The target was the copper resistance protein NlpE from Chitinophaga lutea, or possibly one domain of it, and the starting design was a helical minibinder of 73 residues.

Target sequence: MTCLLASLQAHAQEGGTPYLYKGTVDGKLPVTMFLHAVPSECSGEMIYQGIYRYDKTAEPDNWLLLNIDHNGKNQFVMVETGFSGVLVLRKVGDTLTGIWLHPDGQKQMKVELKKKPVTEGQAEKYMNELDAANERDHDC

Starting design: MEEDFESMSKEELKAYLAQKKDRLAELMGDSFDPDDEDDQDLAVLLFRFLIRHQKYSGGGEQVDKFLEFILSQ

Folding the sequences together gives this model.
């Protein structure tokens, strides 16, 4: 079962592909989502890490860490750390659309996101926020 | 959640979730068509991820209750 994956592992160790999305929840709550995708060392399937925030809050540490799975196609499920919400999204071209589910199962809100250009400097900034969110959620 | 759900094939899980289609439609809202194959795939993805989250991330009462809502039909 050796294969191309060993070569890809070495090449993808540092990198990964950043994606920046902006849009709304509930048609009116602006959000920013940053995703970072790296191929798995074992299978080559993509592993996503992500954060998102509601843009109109004044809190400086309002980034939420997302635990993300996908089916290798255009469908994603993203759980907010602490199970404070679940995003169920479909990627179509430059959009991610779907719903946000309240953890009580009684409420859903529409999610509409559009992919935005991201510079190397922006990606580094968002990666720092992702790393910080991971440390907060897993550190104590 | 035991090996019952994690050992199921995608097709077995689709058949199981078809019996829960009213609950899934209630949960997912108007944009979810339980007869659409892509929406069925999405339901499988969601359910498998929640089962894994419950088992490996320490679960929590909210995840347990969320899954029980789906399963109780």
């Amino acid at each position: 079962m050796t294969c191309l994956l060993a070569s890809l592992q070495a090449h993808a160790q540092e990198g990964g592909t950043p994606y920046l999305y902006k849009g709304t929840v509930d048609g009116k709550l602006p959000v920013t989502m940053f995703l970072h995708a790296v191929p798995s060392e074992c299978s080559g399937e993509m592993i996503y890490q992500g954060i998102y925030r509601y843009d109109k809050t004044a809190e400086p540490d309002n980034w939420l860490l997302l635990n993300i799975d996908h089916n290798g196609k255009n469908q994603f499920v993203m759980v907010e750390t602490g199970f404070s919400g679940v995003l169920v999204l479909r990627k179509v071209g430059d959009t991610l659309t779907g719903i946000w589910l309240h953890p009580d199962g009684q409420k859903q809100m529409k999610v509409e996101l559009k992919k935005k250009p991201v510079t190397e400097g922006q990606a580094e900034k968002y990666m720092n926020e992702l790393d910080a969110a991971n440390e907060r959620d897993h550190d104590c | 959640m035991e090996e019952d759900f994690e050992s199921m094939s995608k097709e077995e899980l689709k058949a199981y979730l078809a019996q829960k289609k009213d609950r899934l439609a209630e949960l997912m809202g108007d944009s979810f068509d339980p007869d659409d194959e892509d929406d069925q795939d999405l339901a499988v993805l969601l359910f498998r991820f929640l089962i894994r989250h419950q088992k490996y991330s320490g679960g929590g009462e909210q995840v347990d209750k969320f899954l029980e809502f789906i399963l109780s039909q």

Every structure and binding outcome described here came from computation, not from experiment.

The binder's second helix lay across the target's strands. Its Leu42, Leu45, Leu46 and Phe49 covered a surface that included target Gln75, Val77, Val79 and Val88, while its Asp39, Asp41 and Arg52 formed salt bridges with target Arg90, Lys73 and Asp69, respectively. From the first helix, Leu27 reached target Leu101 and Gly105, and Met28 reached Val88 and Ile99. Binder Leu50 joined Gln62, Val63 and Phe66 of the third helix around Phe83, in a target loop.

Each mutant was built on the best design so far, called the template, and compared with it. Edits always name binder residues.

## Mutant 1: Phe49Trp

Our model suggested that Phe49Trp hindered recognition of the target. Phe49 had rested against target Asn67, Ile68, Asp69, Val77 and Val79. Tryptophan kept the valines and reached Phe83 but left the stretch from Asn67 to Asp69, perhaps because the larger ring could not settle there. The edit was dropped.

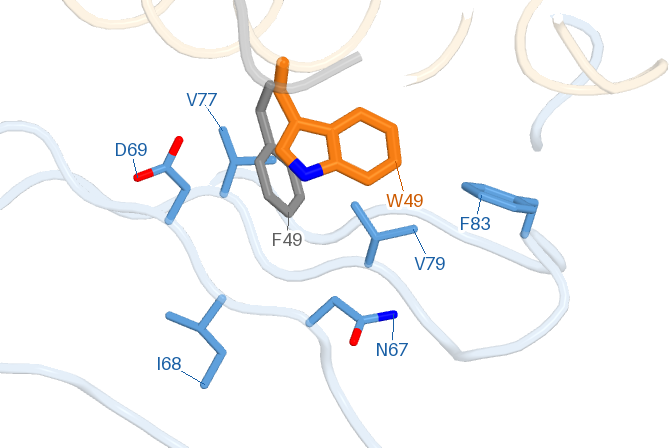
Phe49Trp near target Asp69, Val77, Val79 and Phe83, with the old side chain in gray, the new one in orange and target residues in blue. The close-ups each come from a single predicted structure, whose polar contacts are dashed; a bond that most other predictions lack is treated as absent in the text.

## Mutant 2: Leu45Ser

The Leu45Ser mutant was expected to bind far less avidly than the template. Leu45, in the second helix, had nestled among target Asp69, His70, Asn71, Gln75, Phe76 and Val77. With serine, the binder could not be placed reliably at all. A small polar group probably left this patch uncovered, and leucine stayed.

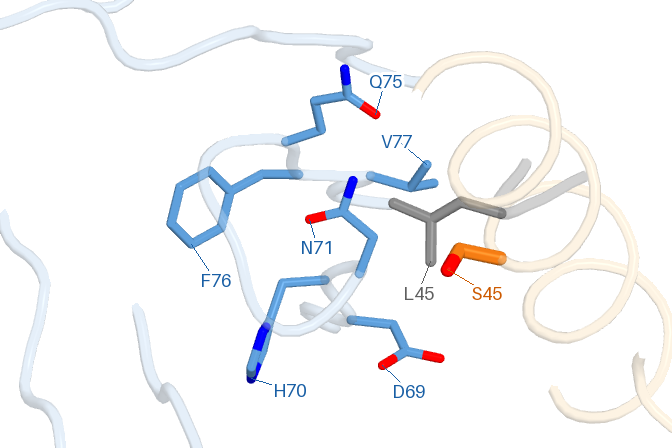
Leu45Ser with target Asp69 to Asn71 and Gln75 to Val77.

## Mutant 3: Leu45Ile

The Leu45Ile change was predicted to hurt binding. Isoleucine still met target Asp69, His70, Asn71 and Val77 but lost Gln75 and Phe76. Binder Asp38 gained a salt bridge to target Lys73, and binder Asp39 a hydrogen bond to Gln75, yet the mutant was rejected. Isoleucine is as large and as nonpolar as leucine, so branching next to the backbone seemed the likely problem.

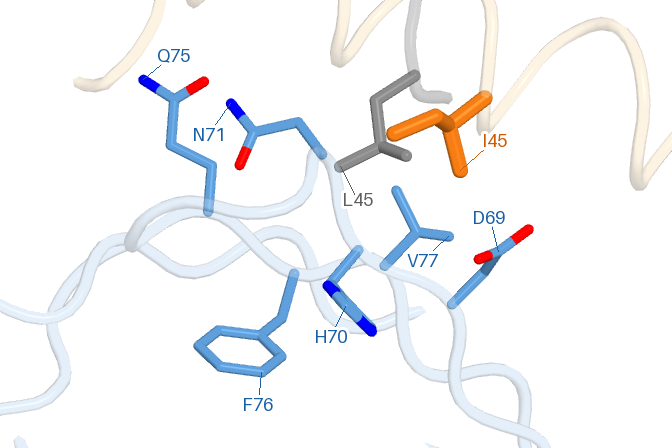
Leu45Ile among target Asp69, His70, Asn71, Gln75, Phe76 and Val77.

## Mutant 4: Arg52Lys

With Arg52Lys, predicted binding held about level. Arg52, further along the second helix, had formed a salt bridge with target Asp69, whereas lysine made no lasting contact. The bridge may have contributed little, as is common for charge pairs exposed to water. The template kept arginine.

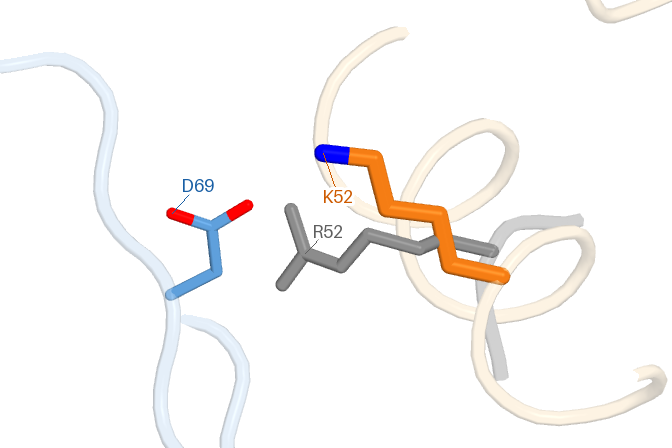
Arg52Lys beside target Asp69.

## Mutant 5: Leu27Asp

Leu27Asp left the design a weaker binder in the model. Leu27 had leaned on target Leu101 and Gly105, while aspartate only grazed Gln108. Binder Phe69 picked up target Gly105 and Gln106, but a carboxylate was presumably a poor replacement for hydrocarbon beside Leu101. The edit was set aside.

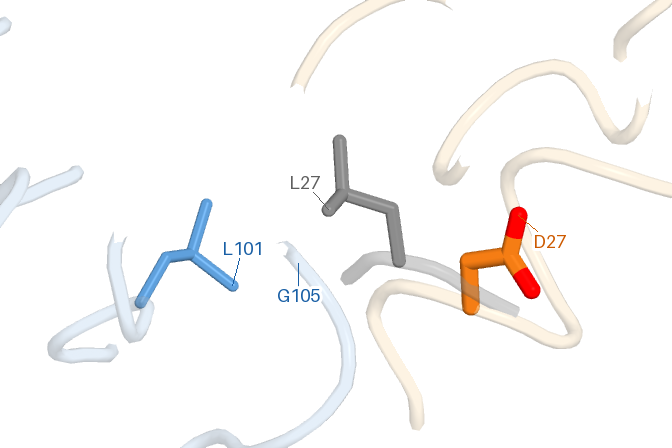
Leu27Asp near target Leu101 and Gly105.

## Mutant 6: Leu45Glu

Given Leu45Glu, the model expected greatly diminished binding. No dependable bound arrangement emerged to replace leucine's fit between target Asp69 and Val77. Burying a charge is costly, and the nearby negative charge of Asp69 may have added to the penalty. Leucine was retained.

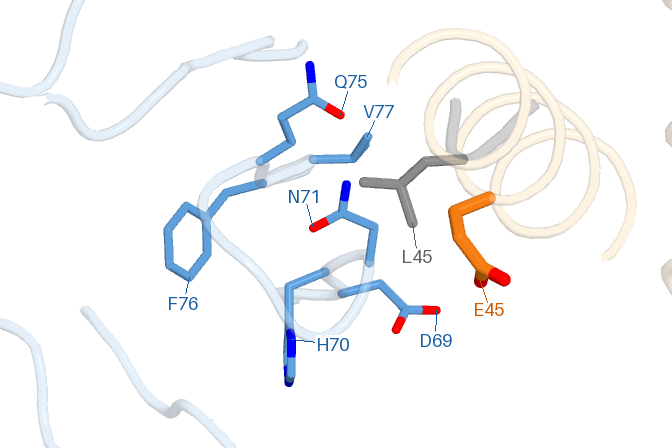
Leu45Glu with target Asp69 to Asn71 and Gln75 to Val77.

## Mutant 7: Leu27Tyr

Our model suggested that Leu27Tyr weakened recognition of the target. Tyrosine preserved leucine's contacts with target Leu101 and Gly105, and added a hydrogen bond to the backbone of His102 and a backbone hydrogen bond with Gln108. These gains did not explain the result. Binder Phe66 lost target Gly105, so the ring may have crowded its neighbor. The edit was not kept.

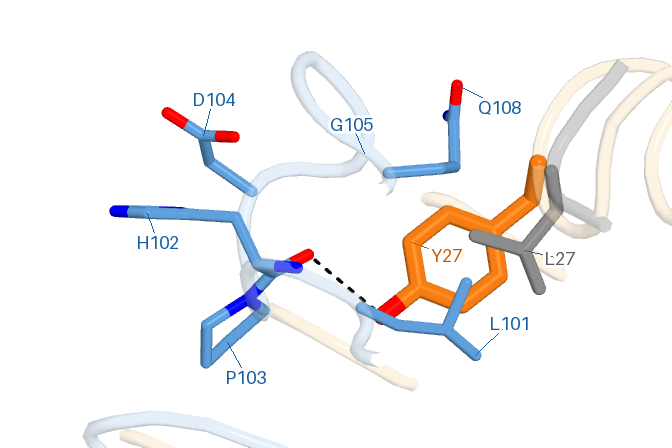
Leu27Tyr alongside target Leu101 to Gly105 and Gln108.

## Mutant 8: Asp39Tyr

The Asp39Tyr mutant was predicted to bind less avidly than the template. Asp39, early in the second helix, had paired with target Arg90 in a salt bridge. Tyrosine lay against that arginine and hydrogen-bonded to it, but a neutral ring apparently could not replace the charge attraction. Binder Leu45 also lost target Asn71. Aspartate stayed.

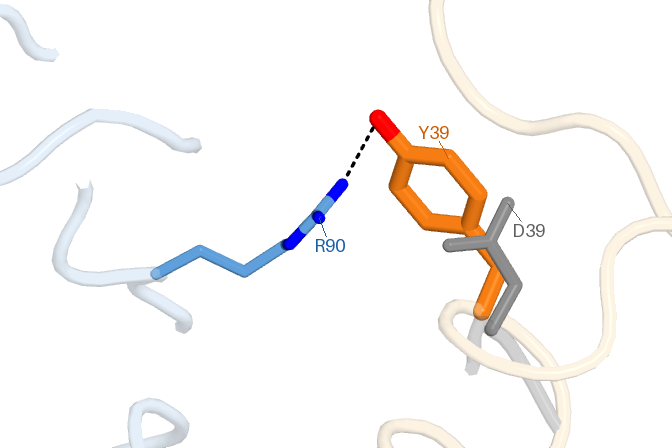
Asp39Tyr beside target Arg90.

## Mutant 9: Leu50His

The Leu50His change was predicted to hurt binding severely. Leu50 had pressed against target Phe83, and with histidine the model found no trustworthy placement for the binder. A polar ring plausibly disturbed the nonpolar cluster around Phe83, or the binder's own packing between helices. The edit was discarded.

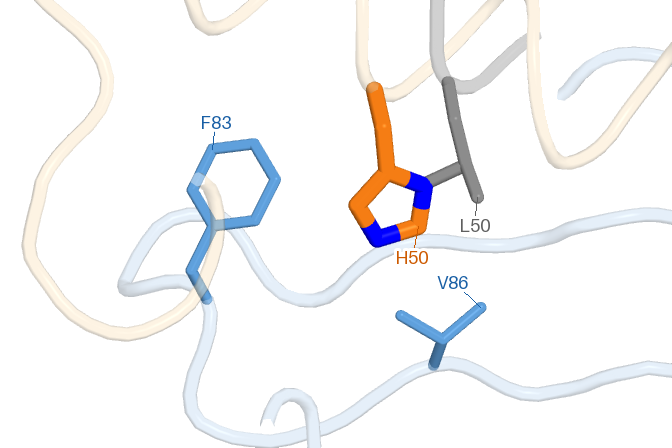
Leu50His near target Phe83 and Val86.

## Mutant 10: Leu27Val

For Leu27Val, predicted binding improved. Valine gave up target Leu101, kept Gly105 and gained a backbone hydrogen bond with Gln108. Binder Phe69 came against target Gly105 and Gln106, while binder Met28 slipped off Val88.

Tyrosine had also made the Gln108 bond, and the aspartate mutant had also gained the Phe69 contacts, so neither alone accounted for the benefit. A compact nonpolar side chain may have let the binder settle against this loop without crowding it or burying a polar group. This mutant became the template.

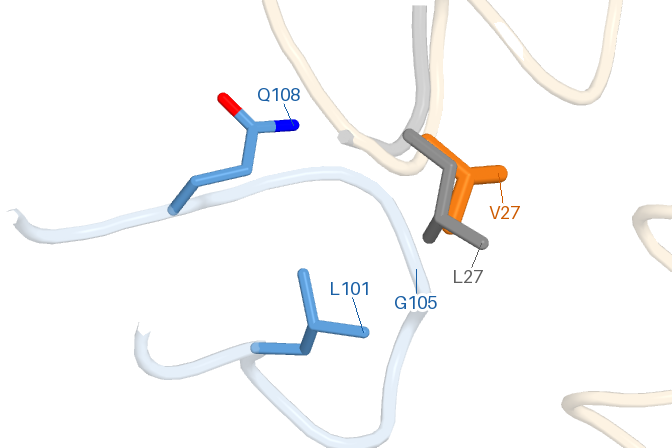
Leu27Val with target Leu101, Gly105 and Gln108.

## Mutant 11: Val27Asn

Val27Asn left the design a much weaker binder, by prediction. Valine's contact with target Gly105 and its backbone bond with Gln108 gave way to glancing contact with Leu101 and Gln108. Binder Gly29 made a backbone bond with Gln108, but binder Leu45 lost target Asp69 and binder Leu50 lost Phe83. As with aspartate, small size seemed insufficient when the side chain was polar. Val27 stayed.

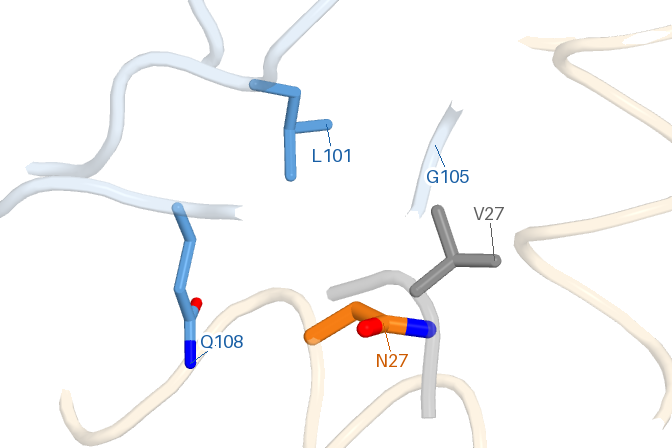
Val27Asn near target Leu101, Gly105 and Gln108.

## Mutant 12: Leu45Phe

Given Leu45Phe, the model expected sharply diminished binding. Phenylalanine reached much the same target residues as leucine, though not Gln75, and binder Leu50 came away from target Phe83. The ring may have propped the second helix out of position. Together with serine, isoleucine and glutamate, it suggested that this site needed both leucine's shape and its nonpolar character. The template was unchanged.

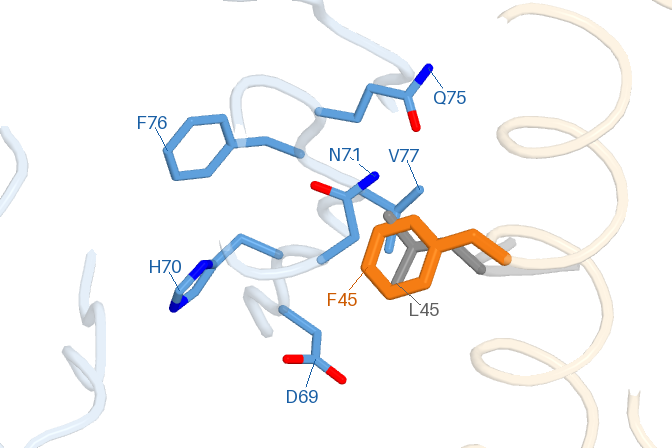
Leu45Phe among target Asp69, His70, Asn71, Phe76 and Val77.

## Mutant 13: Phe49Thr

Our model suggested that Phe49Thr enhanced recognition of the target. In the template, Phe49 had covered target Asn67, Ile68, Asp69 and Val79. Threonine sat against Asp69 and Val77 and hydrogen-bonded to Asp69. Elsewhere, binder Val27 reached target Leu101 and binder Leu42 reached Arg90, although Met28, Leu46 and Phe69 each lost some contact.

Threonine's hydroxyl and methyl plausibly suited a spot bordered by an acid and a valine, and the loss with tryptophan also argued against bulk. The edit was carried forward with Val27.

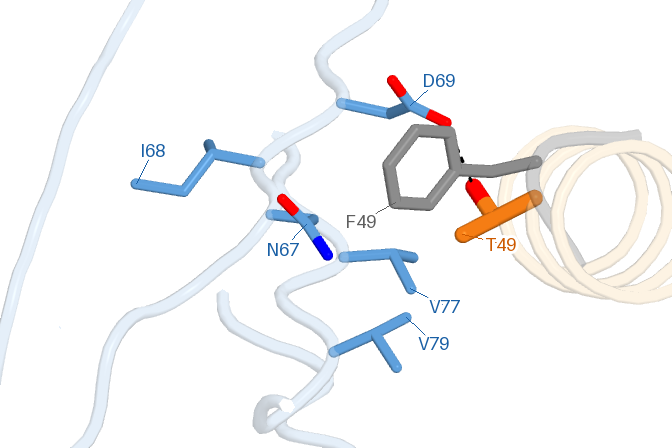
Phe49Thr with target Asn67, Ile68, Asp69, Val77 and Val79.

## Mutant 14: Leu46Val

The Leu46Val mutant was expected to bind much less avidly than the template. Leu46, in the middle of the second helix, had spanned target Val77 and Leu101. Valine touched Val77 and Val88 but no longer reached Leu101, and binder Leu42 and Phe66 lost target Arg90 and Asp104, respectively. The shorter side chain probably left a gap, and valine is also less favorable in a helix. Leucine was kept.

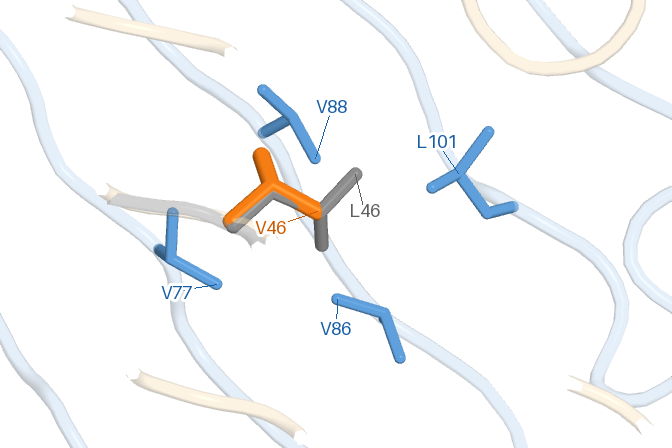
Leu46Val among target Val77, Val86, Val88 and Leu101.

## Mutant 15: Leu42Met

The Leu42Met change was predicted to be roughly neutral for binding. Like leucine at this second-helix position, methionine lay against target Gln75, Val88 and Arg90 and made a backbone hydrogen bond with Gln75. The flexible chain seemed to fill the same space without advantage, and the template stood.

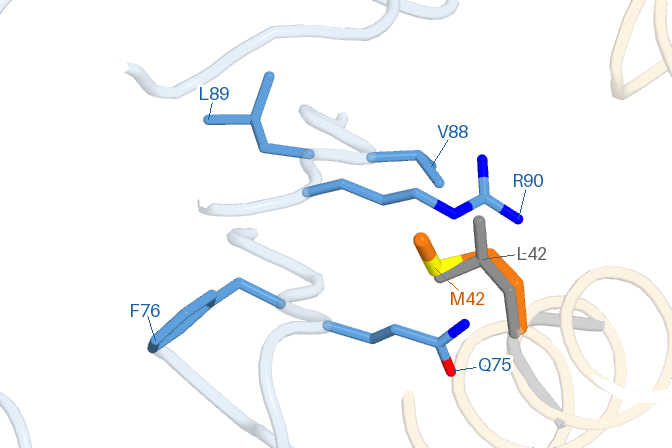
Leu42Met with target Gln75, Phe76 and Val88 to Arg90.

## Mutant 16: Met28Leu

With Met28Leu, modelled binding stayed about the same. In this template, Met28 of the first helix only brushed target Val88 and Ile99, and leucine did likewise. Binder Leu42 lost target Arg90 and binder Leu46 lost Leu101, at no evident cost, which cautioned against blaming the Leu46Val result on those contacts alone. Methionine remained.

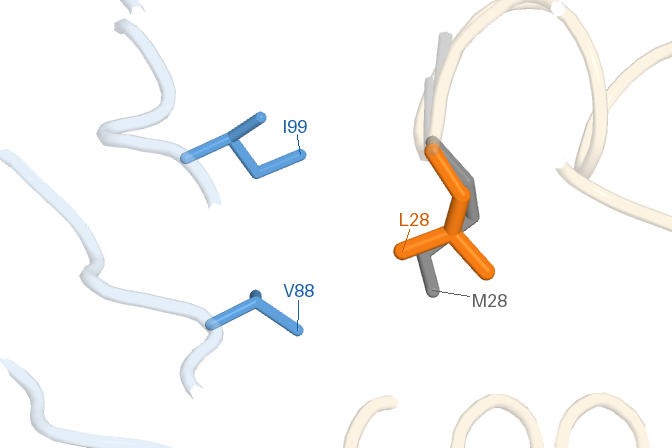
Met28Leu near target Val88 and Ile99.

## Mutant 17: Glu26Gln

Glu26Gln left the design an about equally good binder in the model. Glu26, in the first helix, had met target Gln108 through a backbone hydrogen bond, which glutamine preserved. Removing the side chain's charge would not be expected to affect such a bond. The edit was not adopted.

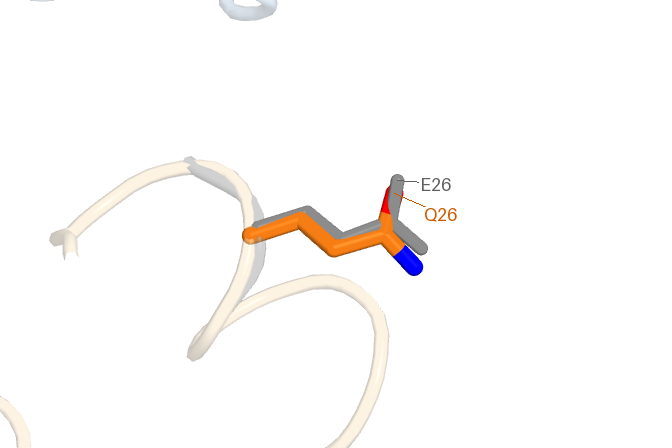
Glu26Gln, with no target residue close enough to be drawn.

## Mutant 18: Leu42Glu

Given Leu42Glu, the model expected essentially unaltered binding. Glutamate kept the backbone bond with target Gln75 and the contact with Val88. It gave up leucine's packing against Gln75 and met Arg90 through a salt bridge, so the new charge pair may have offset the lost nonpolar contact. The template kept leucine.

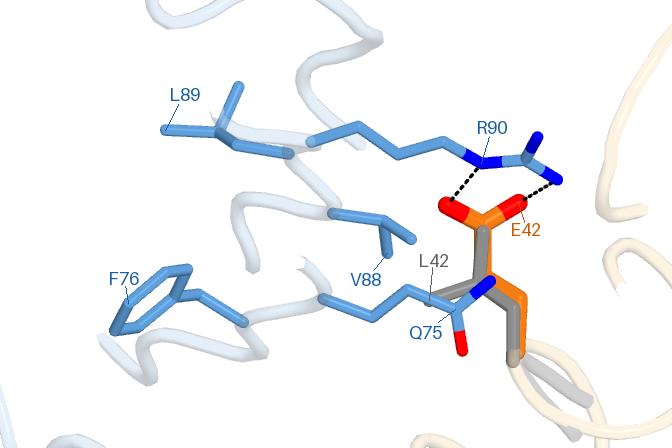
Leu42Glu with target Gln75, Phe76 and Val88 to Arg90.

## The final design

The best design was mutant 13, carrying Leu27Val/Phe49Thr. It was predicted to bind far better than the starting design, and its interface was modelled with confidence.

Final design: MEEDFESMSKEELKAYLAQKKDRLAEVMGDSFDPDDEDDQDLAVLLFRTLIRHQKYSGGGEQVDKFLEFILSQ

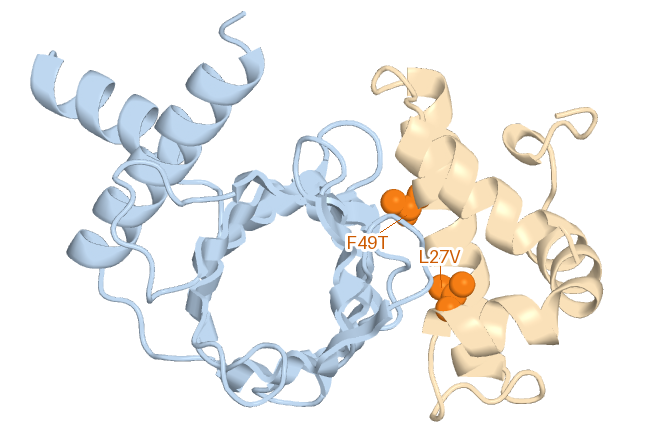
The whole final complex, with the target in pale blue, the binder in pale orange and the side chains that differ from the start as orange spheres.

The predictions favored an interface carried by the leucines of the binder's second helix: Leu45 between target Asp69 and Val77, Leu46 over Val77 and Leu101, and Leu50 against Phe83. Position 45 accepted none of the smaller, charged, differently branched or aromatic replacements tried. Valine at 46 and histidine at 50 were also changes to avoid. Binder Gln62, Val63 and Phe66 completed the cover of target Phe83, but went untested.

Beside this core, the model preferred compact side chains. Position 27 did best with a small nonpolar residue near target Leu101, and poorly with aspartate, asparagine or tyrosine. Position 49 did best with threonine, which offered a hydroxyl to target Asp69 and a methyl to Val77, and less well with aromatic rings.

Among the charges, the predictions favored keeping binder Asp39 opposite target Arg90, whereas the bridge from binder Arg52 to Asp69 appeared dispensable. Positions 26 and 28 tolerated conservative swaps, and position 42 accepted either a nonpolar chain or an acid able to reach Arg90.